The target here is a putative restriction endonuclease domain-containing protein from Cyanobacteriota, and the sequence shown may be only one domain of it. The binder is a 73-residue minibinder made of three helices.

Target sequence: MFVEIKSAFDQLPRLQEKVQQAIALGVKVGLLIDPDEQTVTIYRPDSAATTLRDRDVLTVPDLLPGWELPISHLWSPMF

Starting binder sequence: SKAEELKAAAKVYLFLAEQLAKYIGVEEFPEELKKIAKEISESSDEEKLEKYLKILEKYLKKVIEEITESNSQ

Backbone model:
Amino acid sequence: MFVEIKSAFDQLPRLQEKVQQAIALGVKVGLLIDPDEQTVTIYRPDSAATTLRDRDVLTVPDLLPGWELPISHLWSPMF
Amino acid sequence: SKAEELKAAAKVYLFLAEQLAKYIGVEEFPEELKKIAKEISESSDEEKLEKYLKILEKYLKKVIEEITESNSQ
Repeated sequence: MFVEIKSAFDQLPRLQEKVQQAIALGVKVGLLIDPDEQTVTIYRPDSAATTLRDRDVLTVPDLLPGWELPISHLWSPMF
Repeated sequence: SKAEELKAAAKVYLFLAEQLAKYIGVEEFPEELKKIAKEISESSDEEKLEKYLKILEKYLKKVIEEITESNSQ
């Protein structure tokens, strides 16, 4: 699993390329998390990327069976 | 502001790392990361925040590698 989190110093196309290159090299699941747009994009080698937002729930059933993360929890204040 | 954007990214790193570590049965979050989380919440210094983001990225990658290795058994 390969994870990129966009910060203020990153360019989105560059991060997208990094995740896609990881998939091409054999990584099974890539995640691109964008706190500014409040999205999570899931990359897999044999399907189109899927973008989660709002009340969507992130799951990675092949690596993390039974694990669920409502993505809205990522954008909450630190407290 | 850039400080607020850096804090938003730091929260994602910390929260995701905590959730993944908990999933694999790591009960103790490193004391250094707890200290870093407190300092991030209290700071607006962009240079300090950027330094801490690099540390958090390293920790998250470590947790992810542990998950990958555990599932390859």

Helix 1 of the binder does most of the work in the starting design. Its Val12 sits among the target's Ile5, Ile33, Pro35, Leu74 and Trp75, and Tyr13 also touches Ile5. Further along, Phe15 meets the target's Leu69 and His73, while Leu16, Leu20 and Tyr23 gather around Trp67, the last two also reaching Leu64. Near the start of the helix, Lys2, Glu5 and Leu6 lie against the target's Ala8, with Glu5 also close to the like-charged Asp36. Helix 3 adds Ile64 against Met1 and Val3, Ile67 against Leu64, and Glu50 against Phe9. Helix 2 contributes only Ile40 and Ser41, at the target's C-terminal end. All of these contacts, and every change in binding described below, come from a computational model's predictions; none has been observed in an experiment.

Step 1 is p.Lys11Trp/p.Ile64His. In the starting design, Lys11 hydrogen-bonds through its side chain to the backbone of the target's Ser76 and Pro77 and touches Met78; Ile64 covers Met1 and Val3. The double variant is predicted to bind worse, so the starting design stays in place. Trp11 spreads over Leu74, Ser76, Pro77, Met78 and Phe79 and hydrogen-bonds to the backbone of His73 and Leu74, whereas His64 keeps Met1 but loses Val3. A plausible cost is the polar histidine replacing a greasy side chain, though the pair can't be separated.

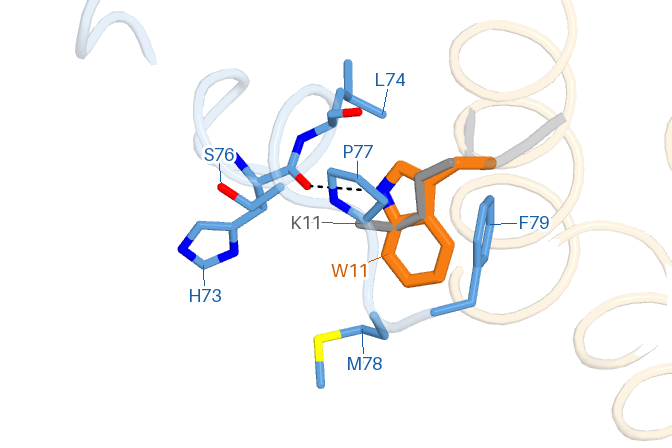
Close-up of p.Lys11Trp, with the old side chain in gray, the new one in orange and the target's His73, Leu74, Ser76, Pro77, Met78 and Phe79 in blue. These views use one predicted model apiece and draw its polar contacts as dashes; the text follows the consensus of the predictions, so the two can differ.

Step 2 is p.Leu6Tyr/p.Val12His/p.Leu60Tyr. Leu6 rests on the target's Ala8 and Phe9, Val12 fills the hydrophobic patch described above, and Leu60 only grazes Val3 and Ile5. This variant scores far below the best design so far, which is still the starting one. The model no longer settles on a reliable placement for the binder, so there are no new contacts to read. All three substitutions bring polar groups to hydrophobic surroundings, which probably hurts, but the step can't say which matters most.

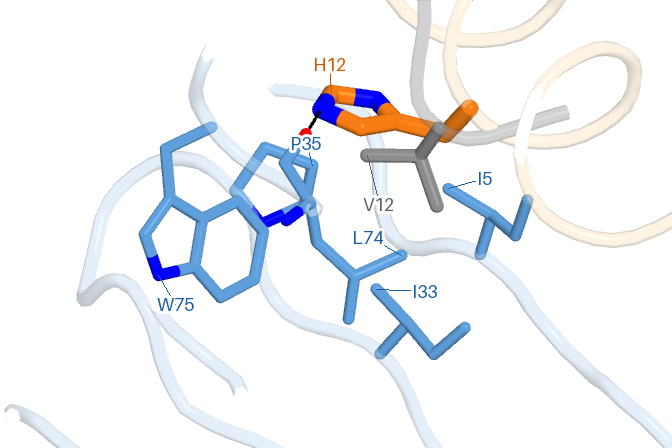
Close-up of p.Val12His with the target's Ile5, Ile33, Pro35, Leu74 and Trp75.

Step 3 is a single substitution, p.Asn71Ala, near the end of helix 3. The Asn71 side chain hydrogen-bonds to the backbone of the target's Leu63 and packs against that residue. Predicted binding is unchanged, and Asn71 is kept. Ala71 has only a glancing contact with Leu63, while Lys2 at the other end of the interface picks up Phe9. The hydrogen bond seems to be worth little in this model, perhaps because it lies at the interface's edge.

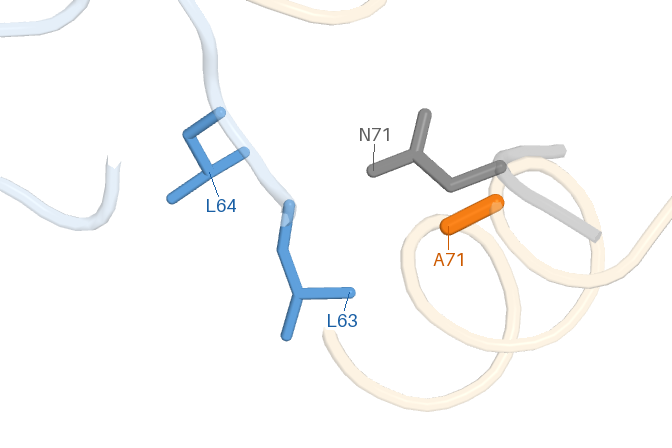
Close-up of p.Asn71Ala with the target's Leu63 and Leu64.

Step 4 returns to position 11 with p.Lys11Ala, which takes away the lysine's hydrogen bonds to the backbone of Ser76 and Pro77 along with its contact to Met78. Predicted binding is again unchanged, and the best design so far keeps its lysine. Ala11 scarcely reaches Met78 and Phe79, though the binder's Ile40 now touches Phe79. The likely reading is that the lysine's polar contacts contribute little overall.

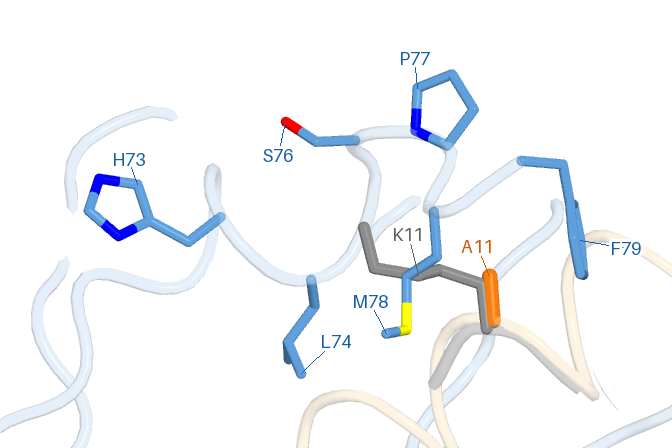
Close-up of p.Lys11Ala with the target's His73, Leu74, Ser76, Pro77, Met78 and Phe79.

Step 5 is p.Glu5Lys/p.Ala8Lys/p.Ser41Tyr. Glu5 touches the target's Ala8 and sits near Asp36, negative facing negative; the binder's own Ala8 just brushes Pro35; Ser41 lies against Phe79. The triple variant scores level with the best design so far and isn't carried forward. Lys5 now contacts both Ala8 and Asp36, Lys8 makes only slight contact with Pro35 and Asp36, and Tyr41 stays on Phe79. Opposite charges near Asp36 ought to be more comfortable, yet the contacts don't explain why no net gain appears.

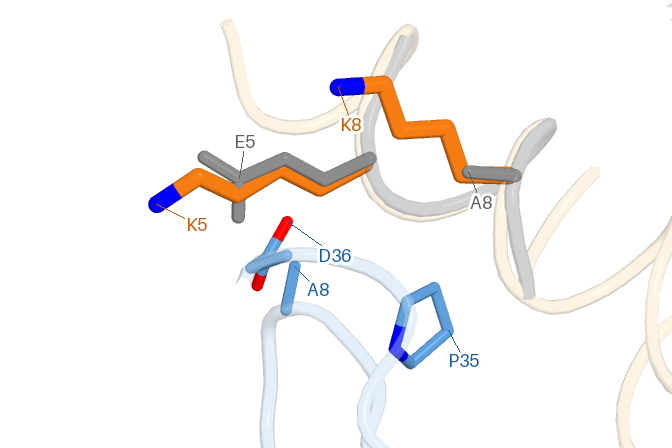
Close-up of p.Glu5Lys and p.Ala8Lys with the target's Ala8, Pro35 and Asp36.

Step 6 is p.Glu5Gln/p.Leu20Lys. Glu5 has the same surroundings as before, and Leu20 is tucked against the target's Leu64 and Trp67. This pair is predicted to bind far worse, so neither substitution is kept. Once more the model gives no dependable placement. Position 5 tolerates lysine in the previous step's combination, so suspicion falls on Lys20, which would put a charge against two hydrophobic residues; without the single variants, that remains an inference.

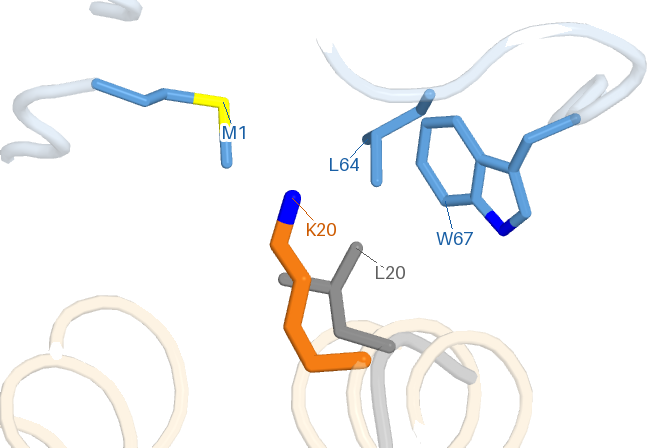
Close-up of p.Leu20Lys, with the variant laid onto the earlier design's pose, and the target's Met1, Leu64 and Trp67.

Step 7 is p.Phe15Val/p.Glu50Gln. Phe15 packs against the target's Leu69 and His73, and Glu50, on helix 3, lies on Phe9. The pair outperforms the starting design in silico, and both substitutions are carried forward. Val15 now contacts His73 and Leu74, and Gln50 stays on Phe9. Nearby, Gln19 packs on Trp67 and makes a hydrogen bond to it through the binder's backbone, while Lys2 gains Phe9. The smaller valine may let the helix sit better here, but the uncharged Gln50 could share the credit.

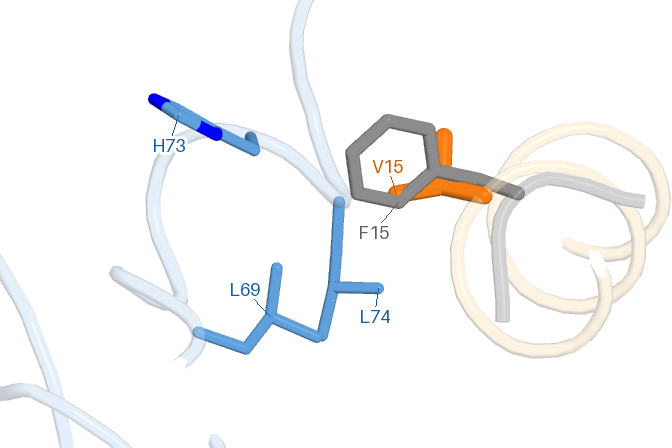
Close-up of p.Phe15Val with the target's Leu69, His73 and Leu74.

Step 8 builds on that design with p.Lys11Val/p.Leu16Met/p.Gln50Ser. Lys11 now also hydrogen-bonds to Ser76 itself, besides its earlier contacts; Leu16 packs on Trp67; Gln50 covers Phe9. Predicted binding is unchanged, and the best design so far keeps all three original residues. Val11 touches Pro77, Met16 shifts to Ile33 and Leu74, and Ser50 hardly meets Phe9. Methionine is still hydrophobic, which may be why the switch at position 16 is tolerated in this combination.

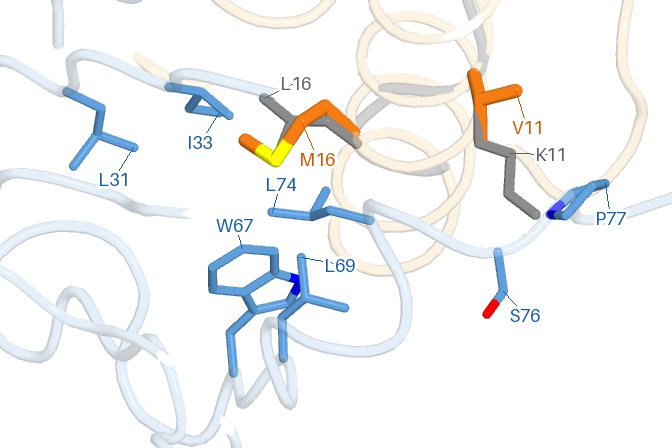
Close-up of p.Lys11Val and p.Leu16Met with the target's Leu31, Ile33, Trp67, Leu69, Leu74, Ser76 and Pro77.

Step 9 is p.Lys11Arg/p.Ile40Val. Lys11 has the hydrogen bonds just described, and Ile40, on helix 2, makes only a faint contact with Met78. The outcome is level with the best design so far, which stays as it is. Arg11 merely skims Leu74, Ser76 and Pro77, and Val40 has no lasting contact with the target. Val15 also loses His73, and Ser41 loses Phe79. Keeping the positive charge at position 11 evidently doesn't preserve the lysine's contacts, nor does their loss cost much.

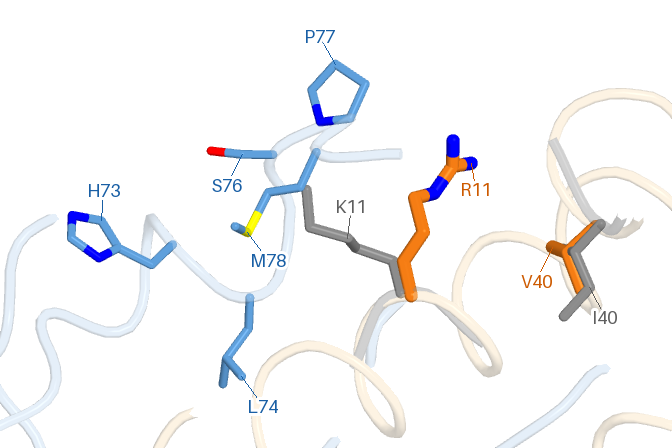
Close-up of p.Lys11Arg and p.Ile40Val with the target's His73, Leu74, Ser76, Pro77 and Met78.

Step 10 is p.Ala9Tyr, on helix 1, where the small Ala9 sits against the target's Ser7. Predicted binding is reduced, and Ala9 remains. Tyr9 reaches more of the target, namely Lys6, Ser7 and Pro35, but Lys2 loses Ala8 and Phe9, and Glu5 loses Ala8. The likely problem is bulk: the larger ring gains local contacts while the start of the helix gives up its own.

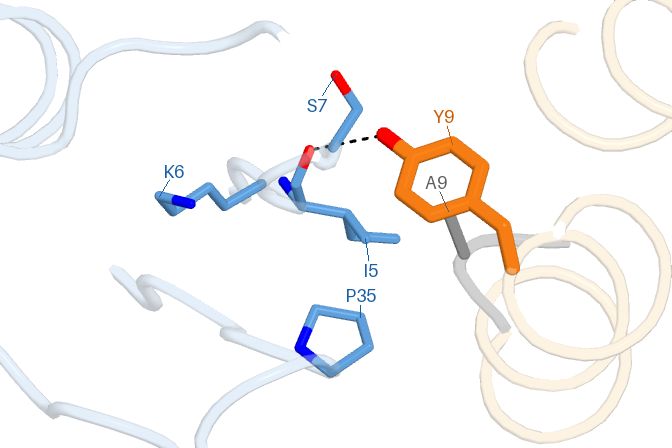
Close-up of p.Ala9Tyr with the target's Ile5, Lys6, Ser7 and Pro35.

Step 11 is p.Glu5Lys/p.Leu16Phe/p.Leu60Phe. Glu5 is still beside Ala8 and Asp36 of the target, Leu16 is on Trp67, and Leu60 only lightly touches Val3 and Ile5. The combination underperforms the best design so far in silico and is dropped. Lys5 contacts Ala8 and Asp36, Phe16 spans Leu31, Ile33, Leu58 and Trp67, and Phe60 packs on Val3 and Ile5, while Leu20 loses Met1. More hydrophobic contact doesn't bring stronger predicted binding here; the added aromatic bulk may be hard to fit, though no single substitution can be blamed.

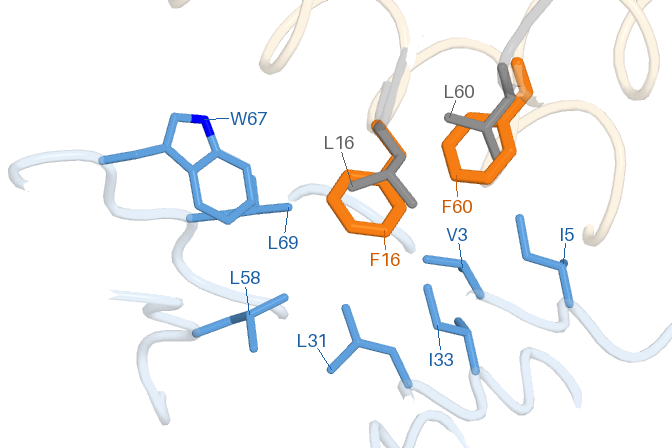
Close-up of p.Leu16Phe and p.Leu60Phe with the target's Val3, Ile5, Leu31, Ile33, Leu58, Trp67 and Leu69.

Step 12 is p.Ala8Trp. The binder's Ala8 is at the edge of the contact, barely meeting the target's Pro35. The variant scores below the best design so far, so the alanine stays. Trp8 packs on the target's Trp75, and Gln19 gains Leu69, but Val15 loses His73. As at position 9, a large side chain probably forces neighbors to adjust.

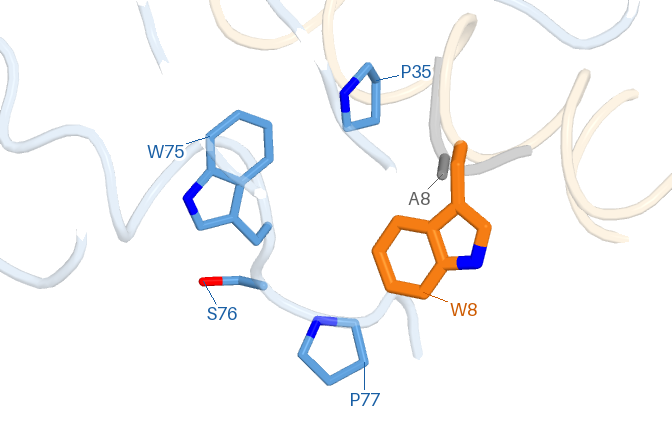
Close-up of p.Ala8Trp with the target's Pro35, Trp75, Ser76 and Pro77.

Step 13 is p.Leu53Phe, on helix 3, where Leu53 has only a marginal contact with the target's Ser7. Predicted binding is weaker, and Leu53 is retained. Phe53 does pack on Ser7, but Leu14 loses Met78, Val15 loses His73 and Leu20 loses Met1. The binder's Glu57 also ends up near the target's Glu4, which has the same charge. A larger hydrophobic ring against a small polar serine seems a poor exchange for those contacts.

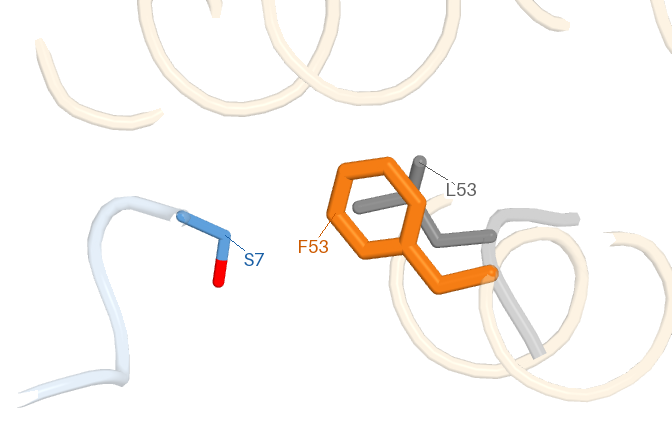
Close-up of p.Leu53Phe with the target's Ser7.

Step 14 is p.Lys11Gly. The lysine being removed hydrogen-bonds to Ser76 and to the backbone of Ser76 and Pro77, and packs on Met78. The variant is predicted to bind better, so Gly11 joins Val15 and Gln50 in the best design so far. Gly11 itself barely contacts Leu74, Pro77 and Phe79; Val15 gains Pro77, and Leu14 loses Met78. Having no side chain may permit a closer fit, but the contacts alone don't account for the improvement, especially as glycine usually makes a helix less stable.

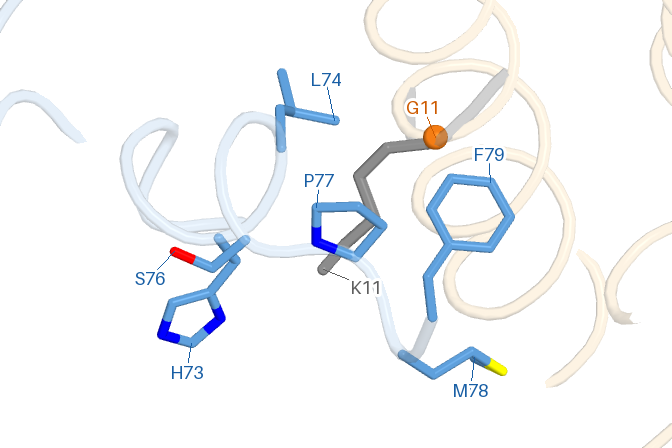
Close-up of p.Lys11Gly with the target's His73, Leu74, Ser76, Pro77, Met78 and Phe79.

Step 15 is p.Glu5Arg/p.Glu18Arg/p.Thr68Glu. Glu5 packs on the target's Ala8 with its charge facing that of Asp36, Glu18 grazes Met78, and Thr68 has no steady contact with the target. Predicted binding is improved, and all three substitutions are carried forward. Arg5 keeps Ala8 and forms a salt bridge with Asp36, despite lying near the like-charged Lys6. Glu68 hydrogen-bonds to the backbone of Met1 and packs on Leu63, which Ile67 now touches too; Arg18 has no lasting contact, and Leu20 loses Met1. Replacing repulsion with attraction at Asp36 is a reasonable explanation, but Glu68 may contribute as well.

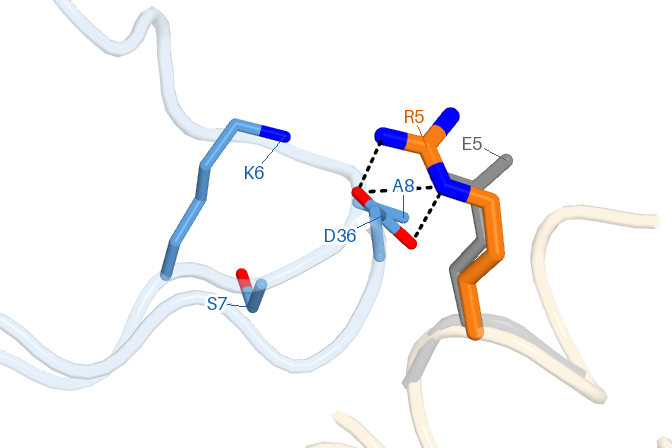
Close-up of p.Glu5Arg with the target's Lys6, Ser7, Ala8 and Asp36.

Step 16 is p.Gln19Ala/p.Lys62Asn. Gln19 packs on Trp67 and hydrogen-bonds to it through the binder's backbone; Lys62 doesn't steadily touch the target. Predicted binding is unchanged, and neither substitution is adopted. Ala19 keeps the backbone hydrogen bond and the Trp67 contact and adds Leu69, while Asn62 is as detached as the lysine. That fits a bond that doesn't depend on the glutamine side chain.

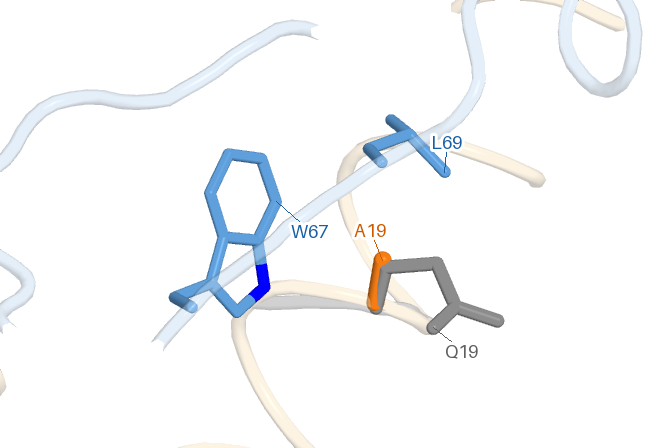
Close-up of p.Gln19Ala with the target's Trp67 and Leu69.

The best design overall is therefore the one from step 15, carrying p.Glu5Arg/p.Lys11Gly/p.Phe15Val/p.Glu18Arg/p.Glu50Gln/p.Thr68Glu. It scores far above the starting design, and its predicted interface is confident.

Final binder sequence: SKAERLKAAAGVYLVLARQLAKYIGVEEFPEELKKIAKEISESSDEEKLQKYLKILEKYLKKVIEEIEESNSQ

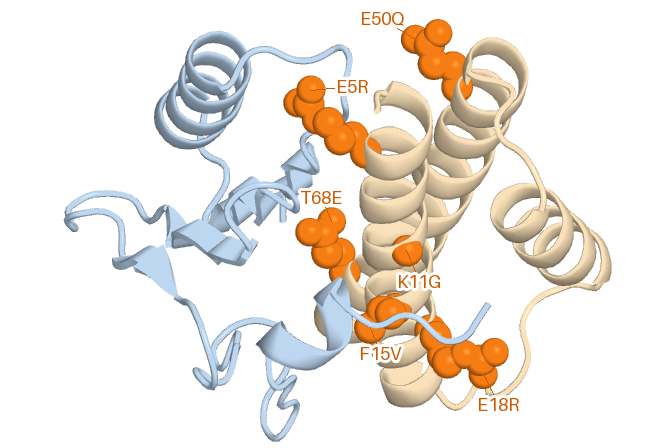
The whole final complex, with the target in pale blue, the binder in pale orange and the side chains that differ from the start shown as orange spheres.

What the predictions favor for this target is a helix with a modest hydrophobic face. Binder positions 12, 16 and 20 carry its core, against the Ile5, Ile33, Leu74 and Trp75 patch and the neighboring Leu64 and Trp67. Valine at 12 and leucine at 20 suit these places; histidine and lysine there appear only in combinations that are predicted to fail badly. Position 16 accepts methionine in one combination, while phenylalanine appears in a weaker one. Valine at 15 arrives together with Gln50 in a better design, so their shares are unknown.

Around that core, small is safer. Alanine at 8 and 9 is favored over tryptophan and tyrosine, and leucine at 53 over phenylalanine. At position 11, glycine alone improves the prediction, while alanine alone, and valine or arginine in combinations, make no difference; tryptophan occurs only in a weaker pair.

Charge deserves attention near the target's Asp36. Arginine at 5 is the most promising choice, though it comes with two other substitutions, and lysine there brings no gain in either combination tried. On helix 3, a hydrophobic residue at 64 suits Met1 and Val3, and Glu68 may help nearby. The side chains at 19 and 71 look replaceable by alanine. The main things to avoid are polar or charged groups in the hydrophobic core, and large rings added for extra contact when neighboring residues lose theirs.